A nanobody against a Bacillus YbaB/EbfC protein

The surface covered by this nanobody, on a YbaB/EbfC family nucleoid-associated protein from Bacillus, was mostly helical. Two helical stretches mixed hydrophobic and charged side chains, joined at the site by a short loop and the amino terminus. All structures and binding outcomes were predictions, with no experiment behind them.

Target sequence: MNESRFEKLRSDVFSYFNNEEFEPIEVTEKELVTLTIDENFQVKNLSIQANTNSFDIYQLEKGLIVAFNKAVQKVADLHGKRLSETILKNRSN

Starting nanobody, numbered sequentially: QVQLQESGGGLVQAGGSLRLSCAVSGILFGVLMMYWYRQAPGKQRELVAIIDPEGNSAYADSAKGRFTISRDNTKNTVYLQMDNLKPEDTAVYYCNALGRRGEYWGQGTQVTVSS

Predicted starting complex, target first:
């Protein structure tokens, strides 16, 4: 890849990071925890299902960990996929 | 505080190999575009290689076929494997990261290739 194509690729990556927005991603773990997370890895909403008779704090804590880790991974994956389109587009042709 | 720390530079004979490392801390590594640049004395800094979060890479023509960029997201580290080194590869090599929060540079590591 020549210098001018690298500069264009770098400019496109800057544009992506400055302009990319998407709807908050929702994650639900085992009907216990629901959270939403945005493109900046900020949790926008957290909801805990409070209608069970046998509330178990240990299960809630495990569910929260799984939900947060899943949400972070989903946002990271979306950024990765959109960035890869930029590299592949500029690398071919 | 975001830090990029290069290592692995040194003196090597022409035809030899070196592996550079850049350890990243203080920011989420897995969403960063990672770059290697180099600057020879009296020359402009030039891009050598790029790697995205998914592991897709691209290379400058001068590096293609000899250098390999890679990343290990579990170690928050990007690598530059440099094979069949030539005296014209002599430069300070810089790690560069670009993410949503901005752009970051390492302080560089010297690579010297003797004939």
């Amino acid at each position: 890849m020549n210098e001018s194509r690298f500069e264009k690729l770098r400019s496109d990556v800057f544009s992506y990071f400055n302009n990319e927005e998407f709807e908050p991603i929702e994650v639900t773990e085992k009907e216990l925890v629901t959270l939403t997370i945005d493109e900046n890895f900020q949790v926008k909403n957290l909801s805990i299902q409070a209608n069970t008779n046998s509330f178990d704090i240990y299960q809630l804590e495990k569910g929260l960990i799984v939900a947060f880790n899943k949400a972070v991974q989903k946002v990271a994956d979306l950024h990765g996929k959109r960035l890869s389109e930029t590299i592949l587009k500029n690398r071919s042709n | 505080q975001v830090q990029l720390q290069e290592s692995g530079g040194g003196l090597v004979q022409a035809g030899g190999s070196l592996r550079l490392s850049c350890a990243v801390s203080g920011i989420l590594f897995g969403v960063l575009m990672m770059y290697w640049y180099r600057q020879a004395p009296g020359k402009q800094r030039e891009l050598v290689a790029i790697i995205d979060p998914e592991g897709n890479s691209a290379y400058a023509d001068s590096a293609k076929g000899r250098f390999t960029i890679s990343r290990d997201n579990t170690k928050n580290t990007v690598y530059l494997q440099m094979d069949n080194l030539k005296p014209e590869d002599t430069a300070v090599y810089y790690c560069n990261a670009l993410g949503r929060r901005g752009e970051y540079w390492g302080q560089g590591t010297q690579v010297t290739v003797s004939s």

The starting design was the first baseline. Its CDR1 and CDR2 met the target's later helix, while CDR3, part of CDR2 and several framework residues met the earlier one. Edits were carried forward only when they outranked the baseline.

Round 1 tried E54->D + G99->N. The binder's E54, in CDR2, had rested against target G80 and S84, while G99, in CDR3, grazed target F17. The variant ranked far worse, and its position on the target was uncertain. Aspartate's shorter reach or crowding at the former glycine could have been responsible.

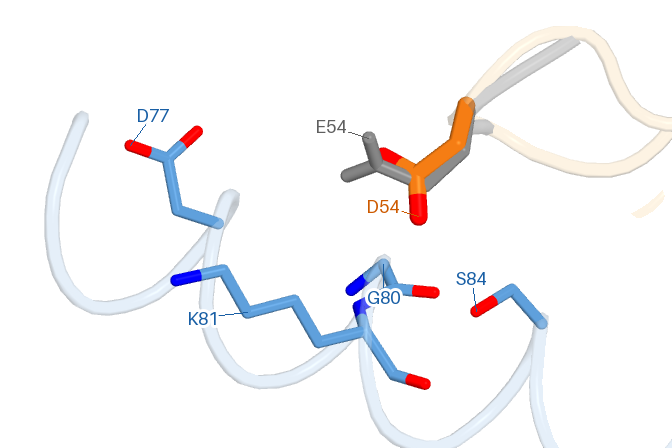
E54->D overlaid on the baseline pose, with the old side chain gray, the new one orange and target D77, G80, K81 and S84 blue. In every panel, a dashed line is a polar contact in that particular model; the text counts only contacts that most of the models share.

In round 2, Y35->D + G99->A changed two lightly engaged residues: Y35 of CDR1, near target R10 and V13, and G99, near target F17. Binding was predicted to be greatly impaired, and no reliable complex emerged. An acid might have paired with R10, but losing the ring or glycine's flexibility apparently mattered more.

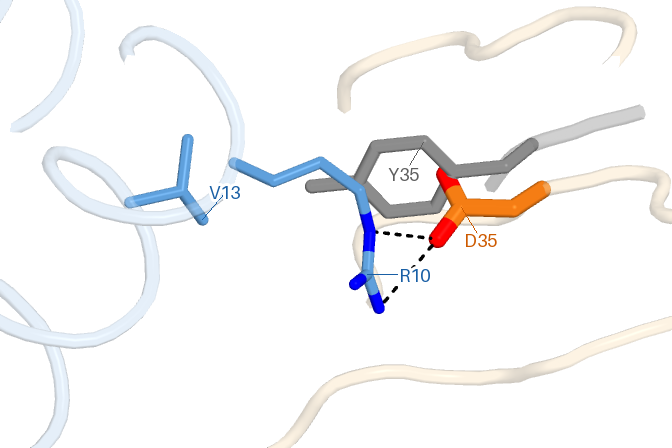
Y35->D beside target R10 and V13.

Round 3 combined V31->L + E103->D. V31 in CDR1 had touched target A76, and E103 in CDR3 had formed a salt bridge with target R10. The pair ranked worse and could not be placed with confidence. Aspartate kept the charge but, one carbon shorter, may have reached the arginine poorly.

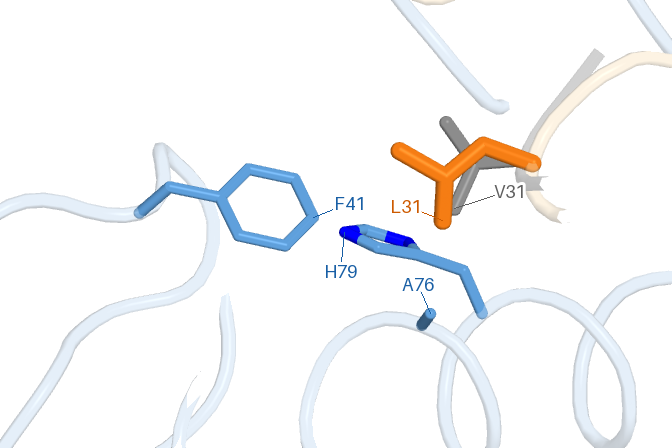
V31->L near target F41, A76 and H79.

Round 4, M33->F + L98->R, altered the hydrophobic centre. Binder M33 had contacted target V13, F17, L83 and I87, spanning both helices, and L98 had met V13, F14 and F17. By the model, this design was far less likely to bind. Its pose was unresolved, plausibly because a rigid ring and a charge were hard to bury there.

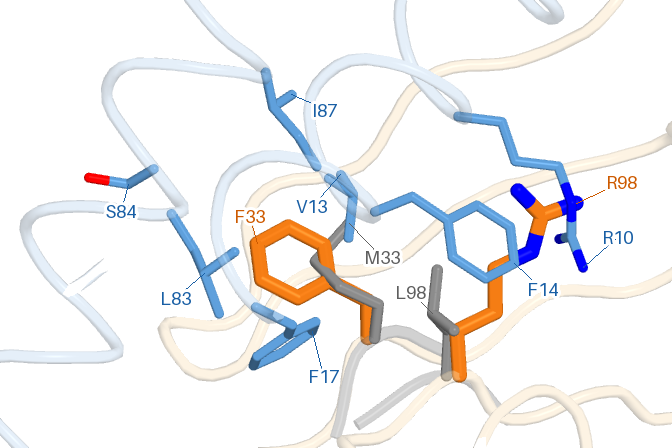
M33->F + L98->R overlaid on the baseline pose, among target V13, F14, F17, L83 and I87.

L28->F + S57->K followed in round 5. Binder L28 had leaned on target F41, and the backbone of S57 had hydrogen-bonded to target R91. The result ranked far worse, with no dependable pose. The ring may have crowded F41, or lysine may have repelled R91.

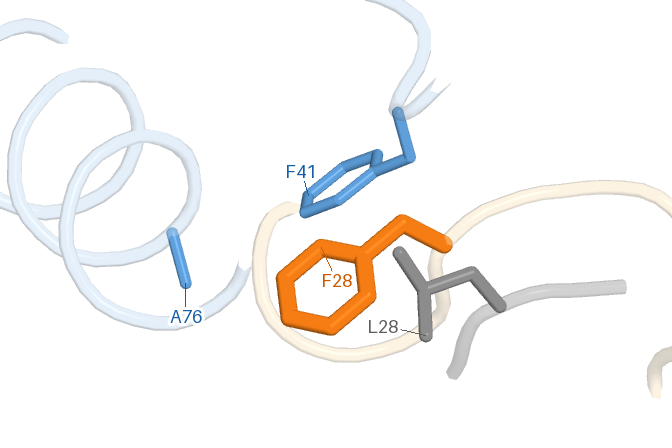
L28->F next to target F41 and A76.

Round 6 made Y35->E + G99->L, where the old residues had lightly brushed target R10, V13 and F17. It was predicted to impair binding severely, leaving the contacts uncertain. As in round 2, sparse contact did not mean freedom to change, perhaps because one of these residues supported the binder's own shape.

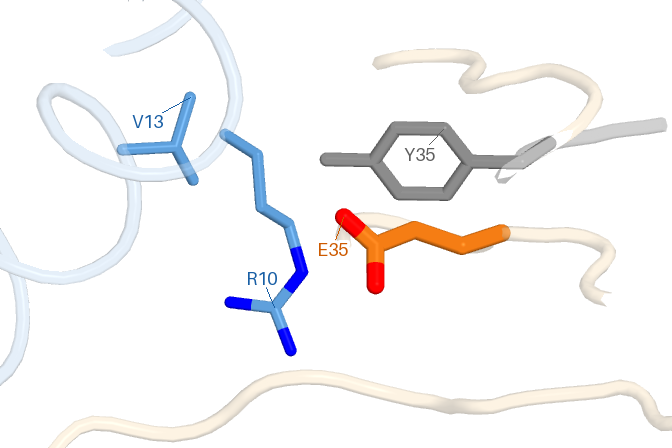
Y35->E with target R10 and V13.

In round 7, D52->E + E103->D lengthened a CDR2 acid lying against target S84 and I87 and shortened the one paired with target R10. The design ranked far worse and found no convincing placement. Since the charges were unchanged, side-chain length probably mattered at one or both sites.

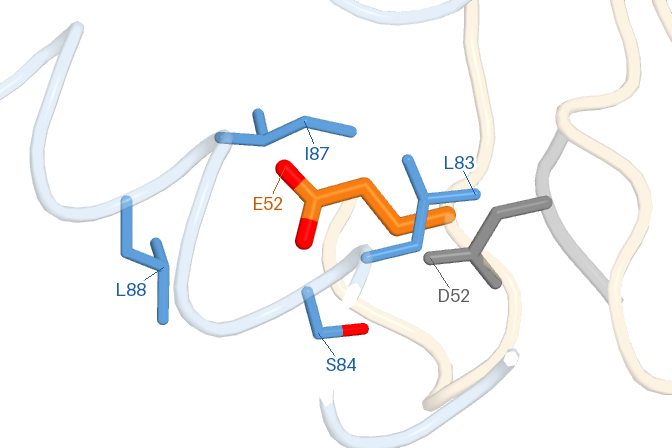
D52->E near target L83, S84, I87 and L88.

Round 8 introduced E54->T + Y59->A. Binder E54 had touched target G80 and S84, and Y59 had shared a backbone hydrogen bond with target M1. Modelled binding became far less likely, with no trustworthy geometry. Alanine could still make that bond in principle, so lost support from the ring, or threonine's branching, was a possible cause.

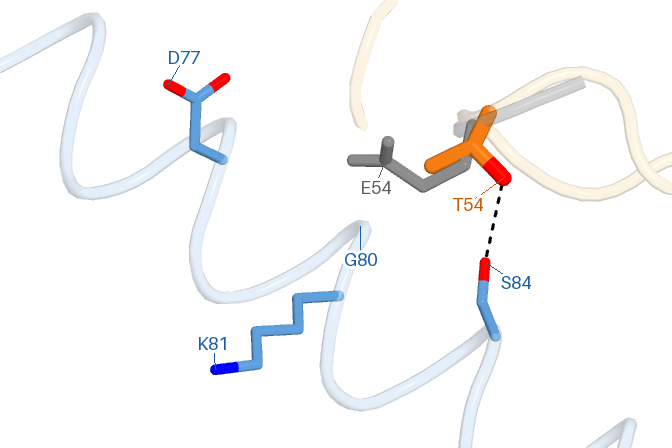
E54->T facing target D77, G80, K81 and S84.

Round 9 applied D52->N + S57->W to the CDR2 residues that had met target S84, I87 and R91. It ranked worse, and the arrangement was uncertain. Removing the charge or adding a bulky indole may have unsettled the loop.

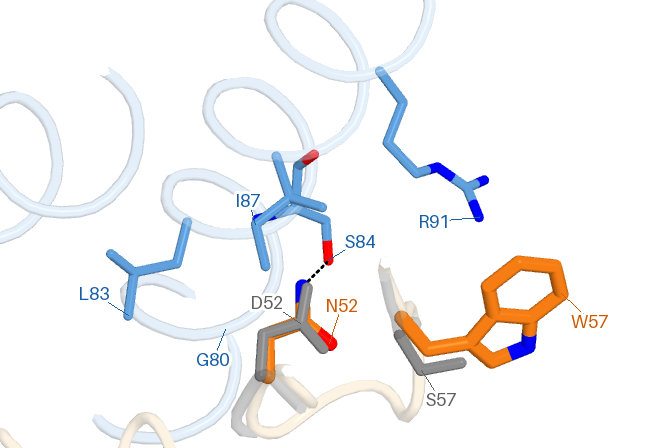
D52->N + S57->W along target S84, I87 and R91.

With M33->I + L98->F, round 10 revisited the residues covering target V13, F14, F17, L83 and I87. A large impairment of binding was predicted, and no clear pose resulted. Both replacements were nonpolar, suggesting that this patch required the proper shape as well as hydrophobicity.

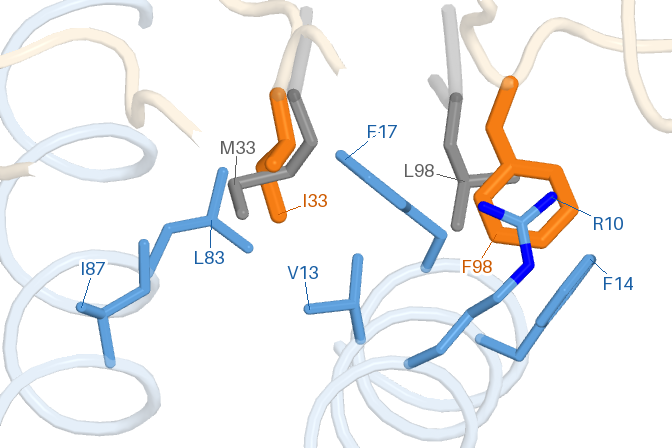
M33->I + L98->F superimposed on the baseline pose, with target V13, F14, F17, L83 and I87.

Round 11 paired V31->I + E54->A, replacing residues that had touched target A76 and target G80 and S84, respectively. The variant ranked worse. I31 added contacts with target F17 and H79, but A54 only skimmed S84, and CDR2 lost contacts with target L9 and I87 and its hydrogen bond to R91. Those losses seemed to outweigh the gains elsewhere.

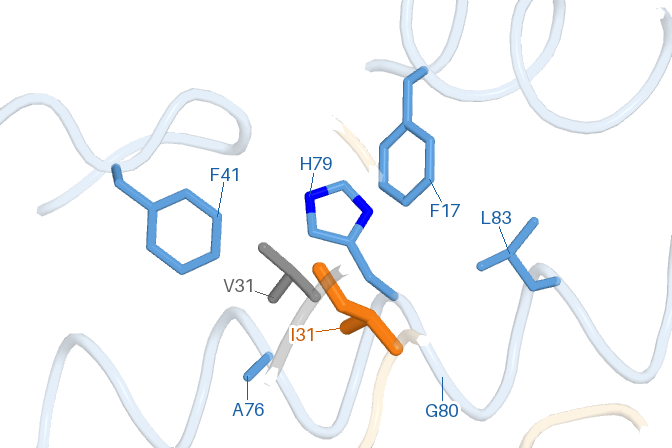
V31->I among target F17, F41, A76 and H79.

Round 12 brought V31->Q + R100->K. V31 had touched target A76. R100, in CDR3, had formed a salt bridge with target E39 and hydrogen bonds to N40 and the backbones of F17 and E20. This design ranked far better and became the baseline. Q31 and K100 both reached target F41, and K100 kept the bonds to F17 and N40 while giving up E20 and E39. Binder L28 gained target V72 and A76, and D52 gained a hydrogen bond to target S84, although some contacts with I87 and G80 were lost. Closer packing around F41 may have outweighed the salt bridge, but neither edit was tested alone.

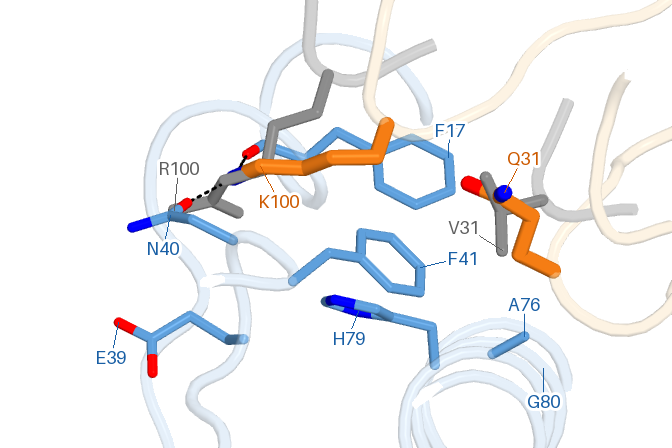
V31->Q + R100->K with target F17, E39, N40, F41 and A76.

In round 13 came G30->H + N56->Q. Binder G30 had sat at the fringe of target A76, D77 and G80, and N56 had touched target L88. By the model, binding was far less likely, with no settled pose. Histidine may have been too large so near the helix, or glutamine too long beside L88.

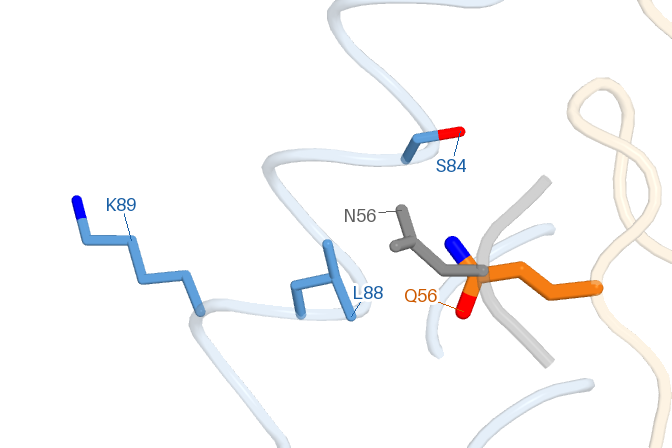
N56->Q near target S84, L88 and K89.

Round 14 tested A58->F + L98->I. In this baseline, A58 of CDR2 touched target M1, and L98 touched target R10, V13 and F14. The pair was predicted to improve binding and was kept. F58 retained M1 and reached target L9, I87 and R91, while I98 added target F17. The ring plausibly filled space between the helices, though isoleucine's different branching may also have contributed.

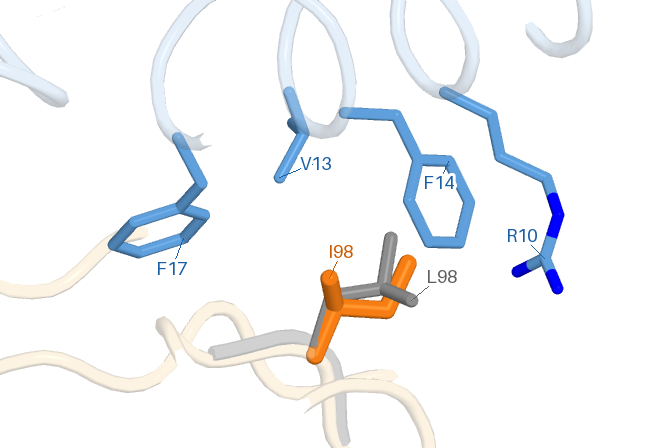
L98->I against target R10, V13, F14 and F17.

Round 15, P53->F + F58->A, replaced the CDR2 proline resting on target G80 and L83 and removed the ring spanning target M1, L9, I87 and R91. It ranked far worse and gave no credible complex. Besides forfeiting that ring's contacts, it probably put too much bulk where proline had fitted closely.

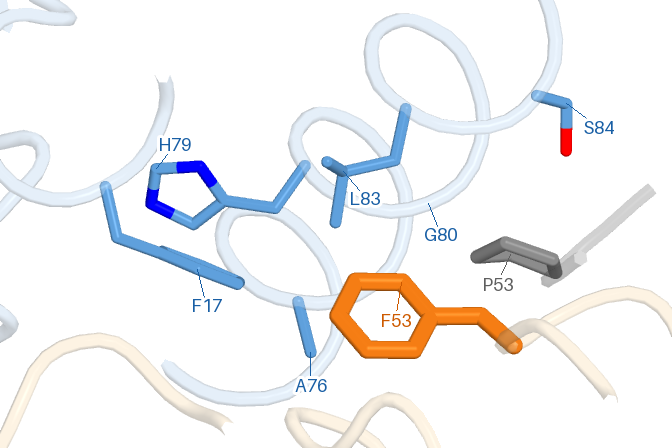
P53->F beside target H79, G80, L83 and S84.

Round 16 used F58->Q + Y59->K, exchanging the same ring and its neighbour, whose backbone bonded to target M1. Predicted binding was about unchanged, so the baseline stayed. Q58 touched only target M1 and F6, and K59 preserved the backbone bond, which needed no particular side chain. The contacts did not explain why the lost packing cost so little.

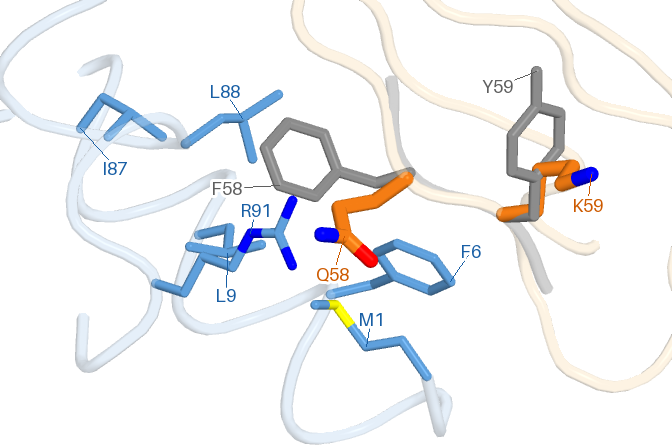
F58->Q + Y59->K with target M1, F6, L9, I87 and R91.

G30->S + E54->L made up round 17. G30 had lain just within reach of target A76, D77 and G80, while E54 now contacted target K81 and S84. The model made this design more likely to bind, and it became the baseline. S30 hydrogen-bonded to target Q73 and D77, including the latter's backbone. L54 kept the glutamate's contacts and its backbone bond to S84, suggesting that no acid was needed there. Serine's new bonds offered a likely explanation, though its effect was not isolated.

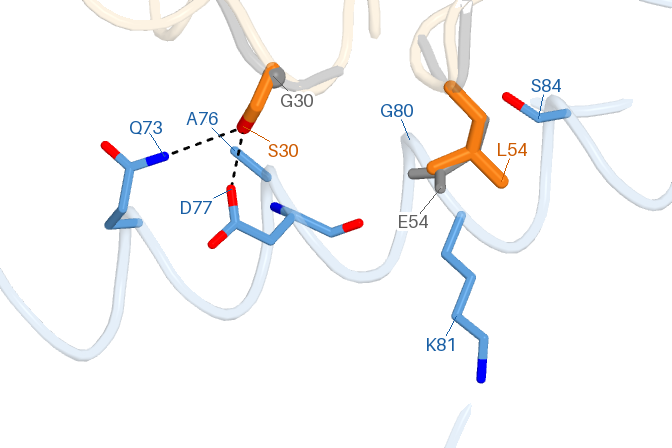
G30->S + E54->L along target Q73, D77, K81 and S84.

Round 18 tried P53->R + Y59->T, at the binder's contact with target G80 and L83 and its backbone link to target M1. Binding was predicted to be sharply impaired, and the pose was doubtful. Position 59 had tolerated lysine, so suspicion fell more on replacing the compact proline.

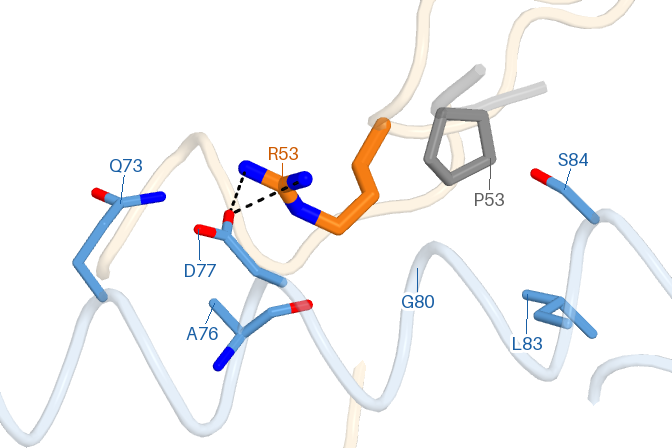
P53->R near target D77, G80, L83 and S84.

In round 19, S30->T + E103->K changed the serine bonded to target Q73 and D77 and the glutamate that paired with target R10 and touched F14. The variant ranked far worse, without a reliable placement. Repulsion between lysine and R10 was the simplest reading, although threonine's extra methyl could also have interfered.

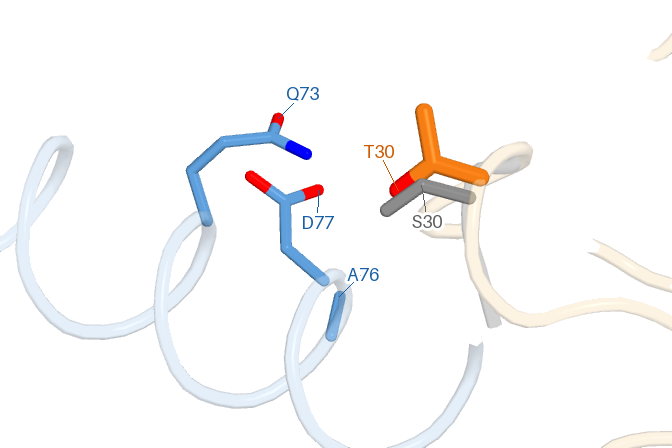
S30->T overlaid on the baseline pose, beside target Q73, A76 and D77.

The best design came from round 17 and carried G30->S + V31->Q + E54->L + A58->F + L98->I + R100->K. It ranked far better than the start, with a confidently predicted interface.

Final sequence: QVQLQESGGGLVQAGGSLRLSCAVSGILFSQLMMYWYRQAPGKQRELVAIIDPLGNSFYADSAKGRFTISRDNTKNTVYLQMDNLKPEDTAVYYCNAIGKRGEYWGQGTQVTVSS

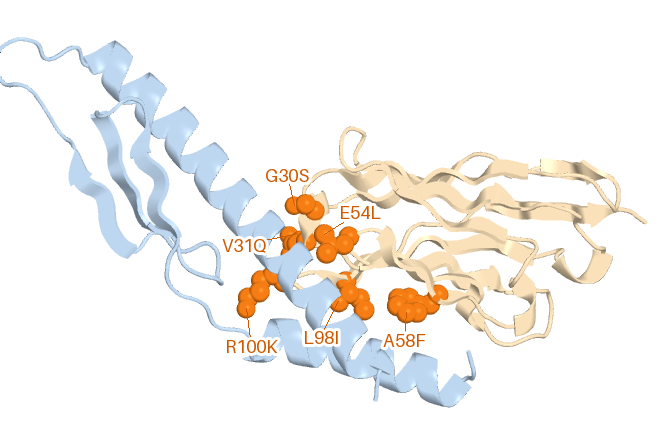
The final complex, with the target pale blue, the binder pale orange and the changed side chains as orange spheres.

Overall, the predictions favored an aliphatic centre, with binder M33 and I98 covering target V13, F14, F17, L83 and I87, and binder L47, I50 and A60 around target F6. Target R10 was held by hydrogen bonds from binder Y37 and N96 and a salt bridge from E103. At the edges, the favored binder had a small hydroxyl at 30 for target Q73 and D77, glutamine at 31 against target A76, and lysine at 100 by target N40 and F41. Leucine at 54 and phenylalanine at 58 also suited the site, though the ring appeared replaceable.

Because edits came in pairs, the warnings were tentative. The predictions disfavored designs that shortened or reversed the charge of binder E103, put rings or a charge in the hydrophobic centre, replaced binder D52 or P53, or changed Y35 and G99 together.